A minibinder against a streptococcal GNAT-family acetyltransferase

The most distinctive residue of the site was the tryptophan that ends the target chain, a broad aromatic side chain at the tip of a strand. The target was a GNAT-family acetyltransferase from Streptococcus, and the binder was an 86-residue miniprotein. All structures and binding effects described here were computed, not observed.

Target sequence: MIETTFGAKAHAFTRYATKKNTVFDRGKLASHVTALPEEYEFHLIDETFYHKCLSKTWSQDLVGNFDDFQHFQDIGLGVVVTKEKQVLAGASSYSAYQGGIEIEIDTHPDFRRQGLAKAVAAKLILECLNRNLYPSWDAHTKASLALAQQLGYELSHEYIAYEIDW

Starting binder: RRIIVYNNPEVVEPIKELIEAFETADIDDIDDLEKLRKLLRPLQKKLKELIEKYPGSDYTHVIRLALKSVKKLKREVMEKIREAKQ

Computed backbone of the complex, before any changes:
Amino acid sequence: MIETTFGAKAHAFTRYATKKNTVFDRGKLASHVTALPEEYEFHLIDETFYHKCLSKTWSQDLVGNFDDFQHFQDIGLGVVVTKEKQVLAGASSYSAYQGGIEIEIDTHPDFRRQGLAKAVAAKLILECLNRNLYPSWDAHTKASLALAQQLGYELSHEYIAYEIDW
Amino acid sequence: RRIIVYNNPEVVEPIKELIEAFETADIDDIDDLEKLRKLLRPLQKKLKELIEKYPGSDYTHVIRLALKSVKKLKREVMEKIREAKQ
């Protein structure tokens, strides 16, 4: 048992797995992208945005599981939303594998609750569909699950994971 | 440092060994760094094998999170080894 193995280092939490067979409504996804005012711009994560995301604590996980930019360029996929060239939110491959990605979504702390996460996630999902990649969403909070459901995902089941800190 | 796991003996036992080694290591000692590297390499390989063996498993995302942590630790150790050899 993990708790007996790791003792006080282990902290149990619930994760929410979504079904892996989602058929997305492209029109609905596109409407989420266009719902943002025109001063917001979407960009695929290129070398410049890769380093911008990596340089800040709130955004580093959008690209940080890759060895370097070349590795991200070869197999990763990500989108940022900007206003006046400042990155405000992103949705990206937390990891990438044959046929799909695991989605990471992060929003600048001062710009939350403005629909940015939904819009940038919708854009990433559309980019995945264009490339025949499945955009997998595994939620760690009920809020993340609710956002996934707005984008067309369905809850499959809950499961227990453990965070080990040392 | 942090790693996310689920209850799987193939994953839990080598992570326990890795954490114990990190807690006792002198991160400035090249011999200790090499010992950490020798634990990290097979763990990284094992996690990749589990992802490939069970691509549709319910816990595949948790295994990928563990792999992310192992990659970060390996990068840290390799940077320290490089610094110690200068």

In the starting model, the binder's first strand paired with the target's last, from Y162 to W166. Binder helix 1 lay against target T5, F6 and K9, while helix 3 crossed a more polar surface including target Y94, Y97 and Y159. Each variant was made from the current lead, initially this design, and compared with it.

Variant 1. With I4V+E23L, the binder's predicted hold on the target was about the same. The smaller valine still reached target F13 from the binder's strand. In helix 1, leucine gave up a salt bridge to target K9 and leaned on target W166, so a nonpolar contact may have offset a charged one. The lead was unchanged.

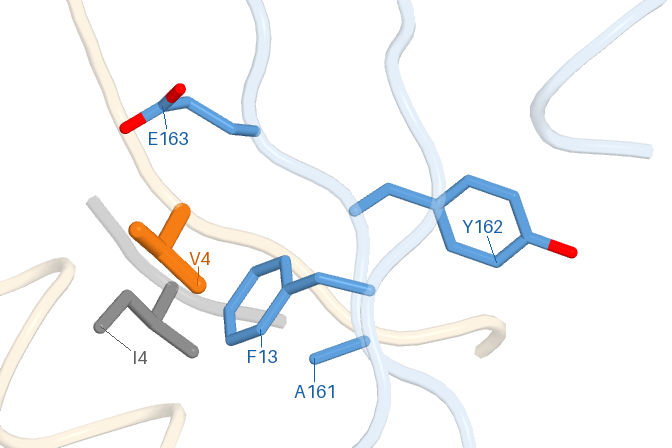
Binder I4V beside target F13, Y162 and E163, with the old side chain gray, the new one orange and target residues blue. Throughout, dashed lines are the polar contacts of just the one model drawn; the description keeps to bonds found in a majority of the models.

Variant 2. The modelled interaction was essentially unaffected by I19M+L65H. Methionine in helix 1 kept contact with target F6, K9 and W166 but not I164. Histidine in helix 3 stayed against target Y94 and hydrogen-bonded to it and to target R15. Both replacements retained some bulk, which may explain the tolerance. Neither was kept.

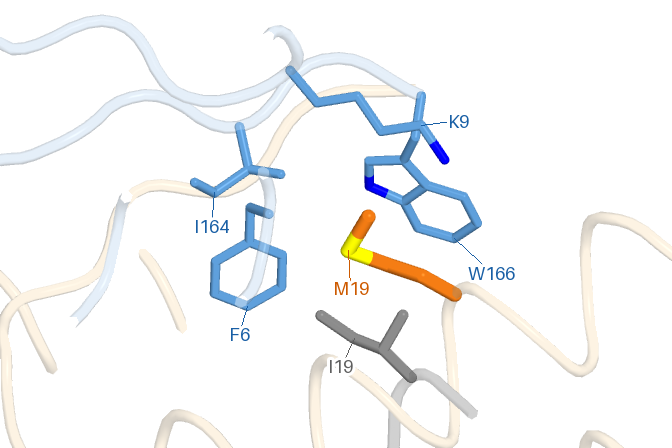
Binder I19M with target F6, K9, I164 and W166.

Variant 3. For I3N+N7M, predicted binding was weaker than that of the current lead. Binder I3 had paired with the backbone of target I164 and rested against I164 and W166; asparagine instead met target E163 and D165. The loop methionine moved from target I2 to Y159 and A161. The strand appeared to slip by one residue, with binder R2 and I4 now bonding to the backbone of target W166 and I164. Losing a hydrophobic anchor could explain the slip, though the replacements were not separated. Both were dropped.

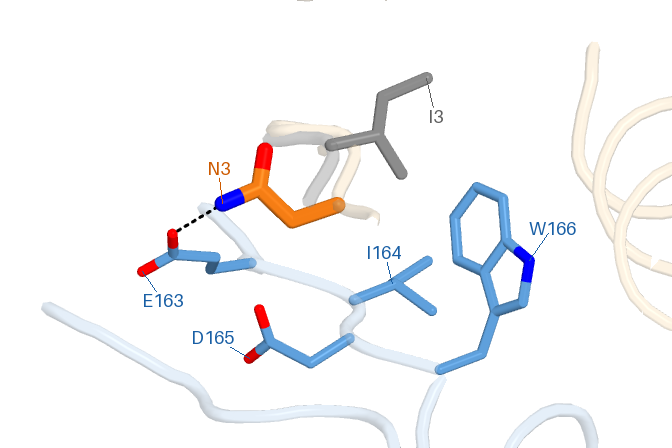
Binder I3N with target E163, I164, D165 and W166, the old binder overlaid on the new pose.

Variant 4. Y59H was predicted to be favorable for binding. The tyrosine in binder helix 3 had touched target Y159, whereas the smaller histidine made no persistent target contact. The contacts did not explain the gain. This variant became the current lead.

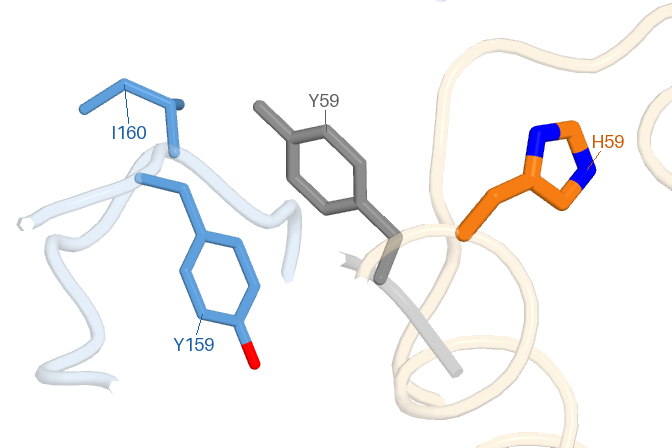
Binder Y59H near target Y159 and I160.

Variant 5. K16E+F22L had lower predicted affinity than the current lead. Both helix 1 positions kept their partners, target T5 and F6 for position 16 and W166 for position 22. Farther away, binder K68 lost its salt bridge to target E104, and binder L65 left target R15. The charge reversal, the loss of the aromatic ring or these distant shifts could have been responsible. The pair was discarded.

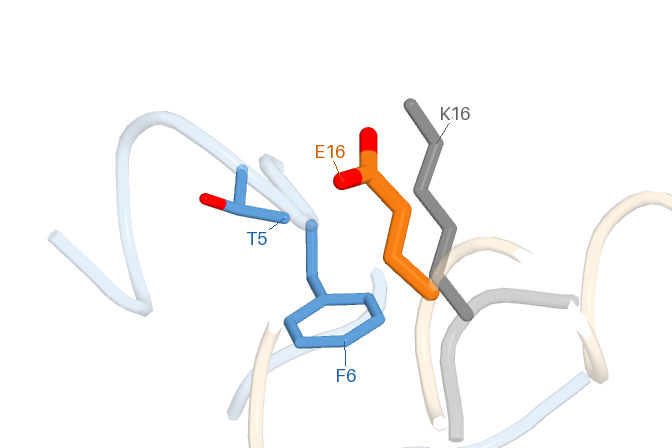
Binder K16E against target T5 and F6.

Variant 6. The model suggested that E23L+D58N had little effect on recognition of the target. Leucine again exchanged the salt bridge with target K9 for contact with W166. In helix 3, binder D58 had hydrogen-bonded to target H157 and touched Y159; asparagine instead touched target A17 and hydrogen-bonded to K20. One polar arrangement seemed able to stand in for the other, and the lead stayed.

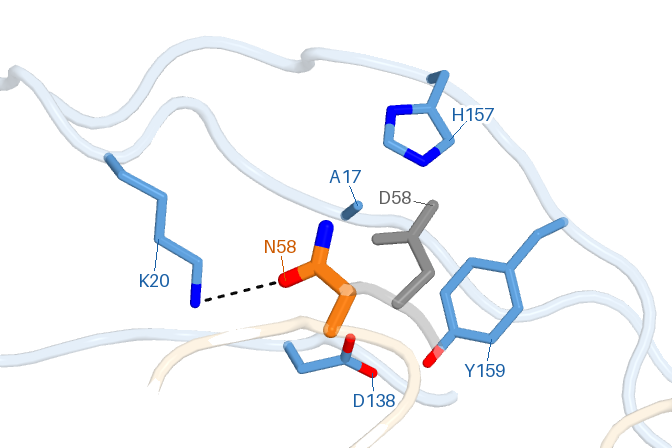
Binder D58N among target A17, K20, H157 and Y159.

Variant 7. With R1K+I3E, the predicted hold was far looser. Lysine preserved the backbone bond and the contact with target W166. Glutamate kept the backbone bond to target I164 but lost the isoleucine's nonpolar contacts with I164 and W166. A carboxylate suits such a hydrophobic surface poorly, making it a plausible cause, although the lysine could also have contributed. Neither was retained.

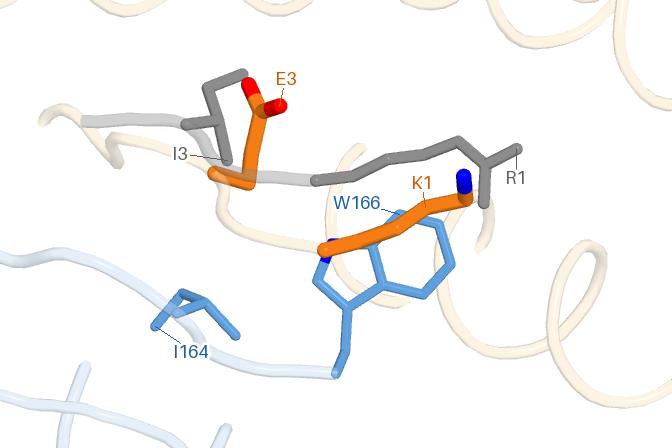
Binder R1K+I3E with target I164 and W166.

Variant 8. The computed interaction suffered badly with R2N+I19R. Asparagine replaced the strand's salt bridge to target E163 with a hydrogen bond. Arginine at 19 reached the backbone of target D165 but lost I164 and brought a positive charge close to target K9. Binder E23 lost its bridge to that lysine, and binder F22 left target W166. Charge in this largely nonpolar cluster probably did harm, though its effect was not isolated. The lead stood.

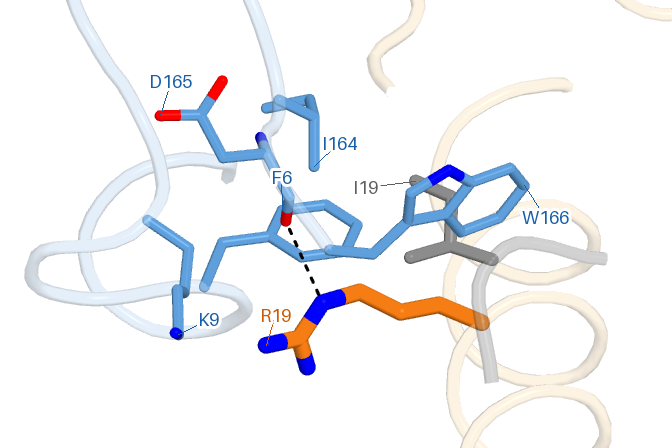
Binder I19R among target F6, K9, I164, D165 and W166.

Variant 9. For R2Y+G56N, predicted binding was stronger than that of the current lead. Tyrosine lay against target E163 without the former salt bridge, and the loop asparagine only grazed target Y97. Along the strand, binder I4 gained contact with target E163 and binder V5 with target F6. A closer-fitting strand may have helped, but neither replacement could be credited alone. Both entered the new lead.

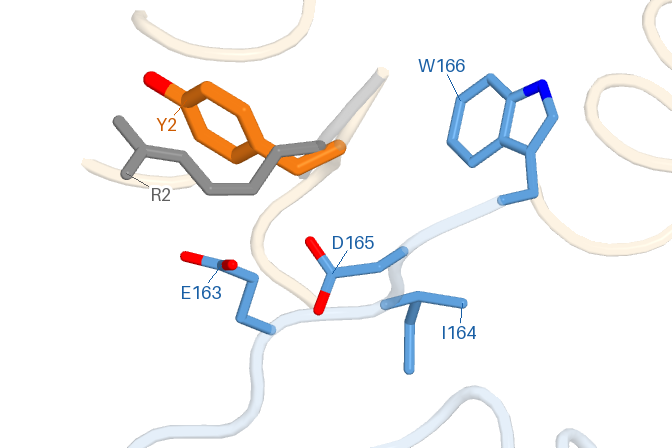
Binder R2Y beside target E163, I164, D165 and W166.

Variant 10. K68T was predicted to be strongly unfavorable for binding. The lysine in helix 3 had touched target N65 and Y94 while forming a salt bridge with target E104. Threonine kept the first two and hydrogen-bonded to Y94, but it is too short and uncharged to replace the bridge. Binder R64 also lost its hydrogen bond to target S95. Reach and positive charge therefore seemed important here, and the lysine stayed.

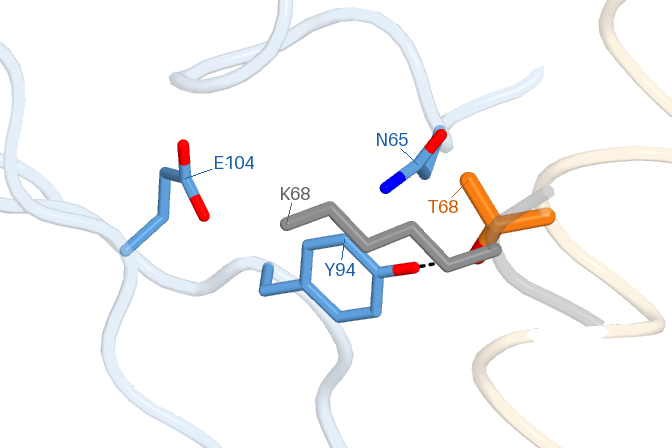
Binder K68T with target N65, Y94 and E104.

Variant 11. F22Y had predicted affinity similar to that of the current lead. Tyrosine met target W166 from helix 1 just as phenylalanine had. The shared ring apparently supplied the contact, with the hydroxyl adding nothing evident. It was not carried forward.

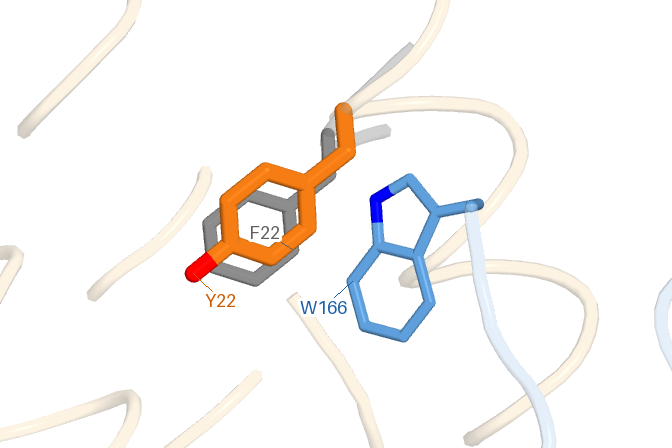
Binder F22Y against target W166.

Variant 12. The model suggested that R1I greatly hindered recognition of the target. Isoleucine still touched target W166 and bonded to its backbone, while binder V5 lost target F6; these modest shifts did not explain so large a drop. Arginine can lay its flat, charged tip over a tryptophan ring, and the target chain also ends in a carboxylate there, but either benefit was conjecture. The arginine was kept.

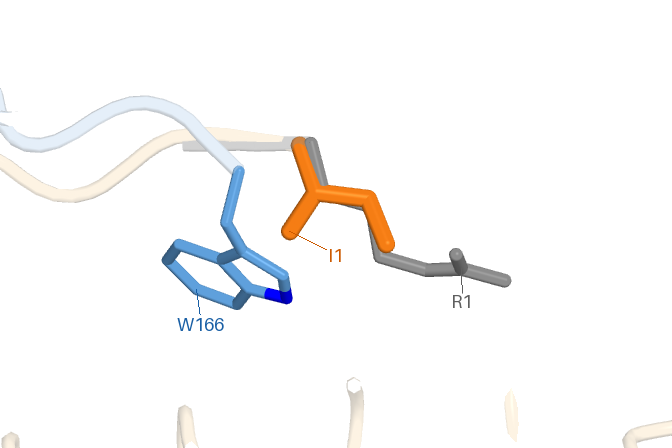
Binder R1I at target W166.

Variant 13. With L65E, the predicted hold was far looser. Leucine had rested against target R15, whereas glutamate only brushed R15 and Y94 and formed no salt bridge. Nearby, binder K68 lost its bridge to target E104, and binder R64 left target Y97. Since histidine had been tolerated in variant 2, the likely problem was negative charge or poor fit rather than polarity itself. The replacement was rejected.

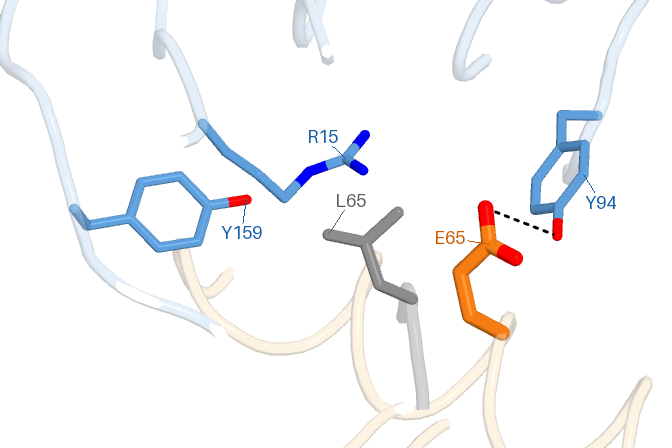
Binder L65E near target R15, Y94 and Y159.

Variant 14. The modelled interaction suffered with Y2I. Isoleucine touched target E163 and D165, but the contacts of binder I4 with target E163 and binder V5 with target F6, both acquired in variant 9, disappeared. Binder I19 also left target I164. Tyrosine seemed to seat the strand better than a branched aliphatic side chain, and it remained in the lead.

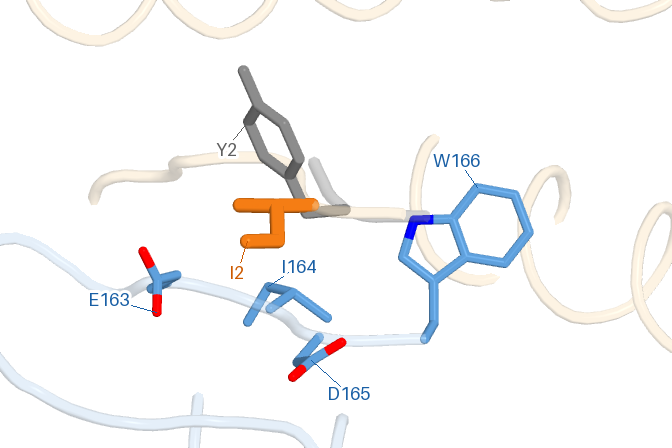
Binder Y2I beside target E163, I164, D165 and W166.

Variant 15. For I3F+L65N, predicted binding was far weaker than that of the current lead. Phenylalanine kept the backbone pairing and touched target W166, but lost side-chain contact with target I164, as did binder I19. Binder V5 lost target I2 and F6. Asparagine traded contact with target R15 for a hydrogen bond to Y94. The ring may have crowded the hydrophobic cluster, or asparagine may have been too small. Both were dropped.

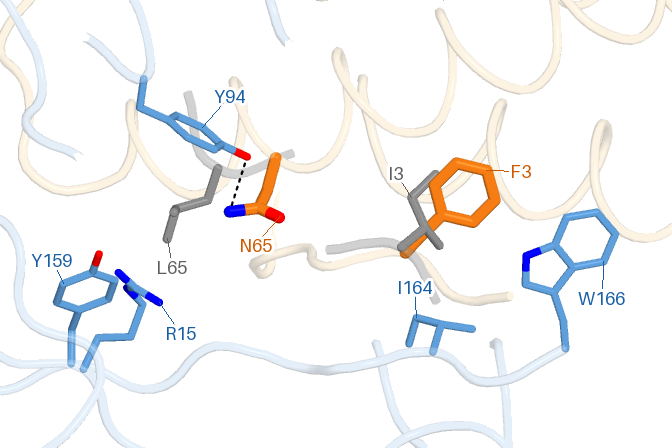
Binder I3F+L65N with target R15, Y94, I164 and W166.

Variant 16. H61R+K71H was predicted to be favorable for binding. In helix 3, binder H61 had hydrogen-bonded to target K20 and D138; arginine instead lay against target A17 and Y159. Histidine at 71 preserved the lysine's contact and backbone hydrogen bond with target N65. The new contacts at 61 may have outweighed the closeness of binder R61 and R64 to the like-charged target K20, but the replacements were not tested separately. This variant became the current lead.

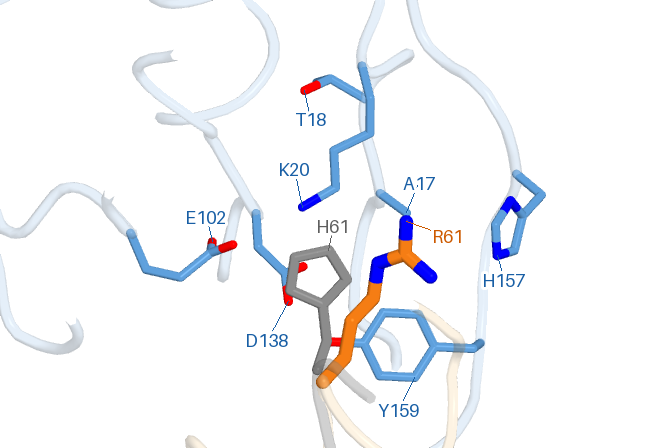
Binder H61R among target A17, K20, D138 and Y159.

Variant 17. R1Q+Y6L had lower predicted affinity than the current lead. Glutamine kept the contacts with target W166 and added a hydrogen bond, while leucine, in a loop position previously clear of the target, only skimmed target I2. Binder R61 lost target A17 and Y159, and binder V5 lost target F6. The result was consistent with a preference for arginine at position 1 but did not isolate it. Neither replacement was kept.

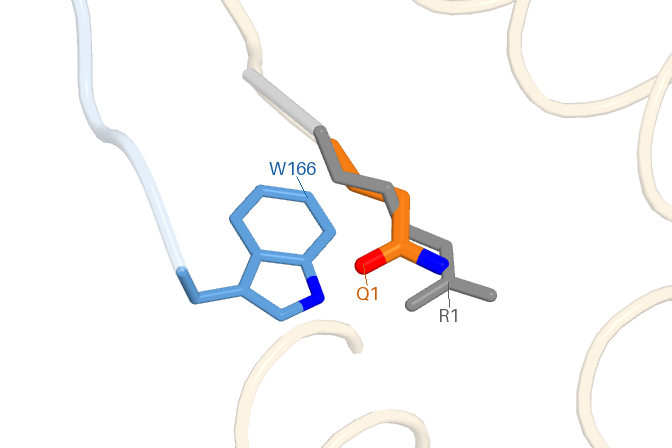
Binder R1Q at target W166.

The best design was variant 16, carrying R2Y+G56N+Y59H+H61R+K71H relative to the start. It was predicted to bind far better than the starting design, and its interface was modelled with confidence.

Final binder: RYIIVYNNPEVVEPIKELIEAFETADIDDIDDLEKLRKLLRPLQKKLKELIEKYPNSDHTRVIRLALKSVHKLKREVMEKIREAKQ

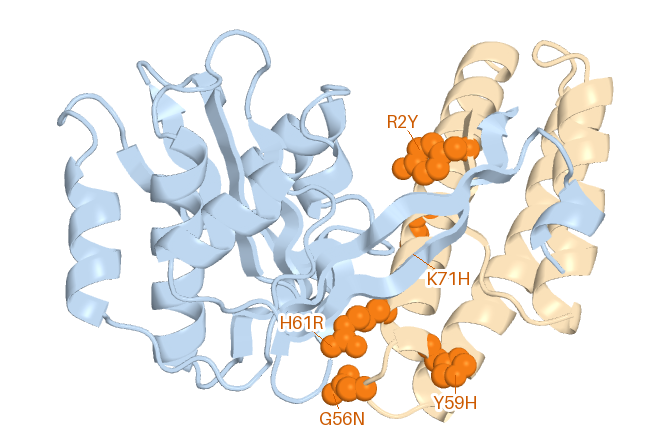
The final complex, with the target pale blue, the binder pale orange and side chains that differ from the start as orange spheres.

The predictions favored a binder strand paired in register with target Y162, I164 and W166, with arginine at binder position 1, tyrosine at 2 and isoleucine at 3. Binder V5, I15, I19, F22 and L73 completed a hydrophobic cluster around target F6, I164 and W166. Methionine at 19 and tyrosine at 22 appeared acceptable, and the salt bridge from binder E23 to target K9 seemed dispensable.

Along helix 3, they favored a long, positive side chain at 68 to reach target E104, leucine or possibly histidine at 65 beside target R15, and histidine over tyrosine at 59. Arginine at 61, against target A17 and Y159, was favored in combination with histidine at 71. Binder K48, K72 and R75 also met the acidic target D67 and D61, although those positions were never varied.

The clearest replacements to avoid were isoleucine at binder positions 1 or 2, glutamate at 65 and threonine at 68. Polar or aromatic residues at 3 and arginine at 19 also looked risky, on the evidence of paired replacements only. A new hydrogen bond was no guarantee of better predicted binding when it came at the expense of an existing salt bridge or nonpolar contact.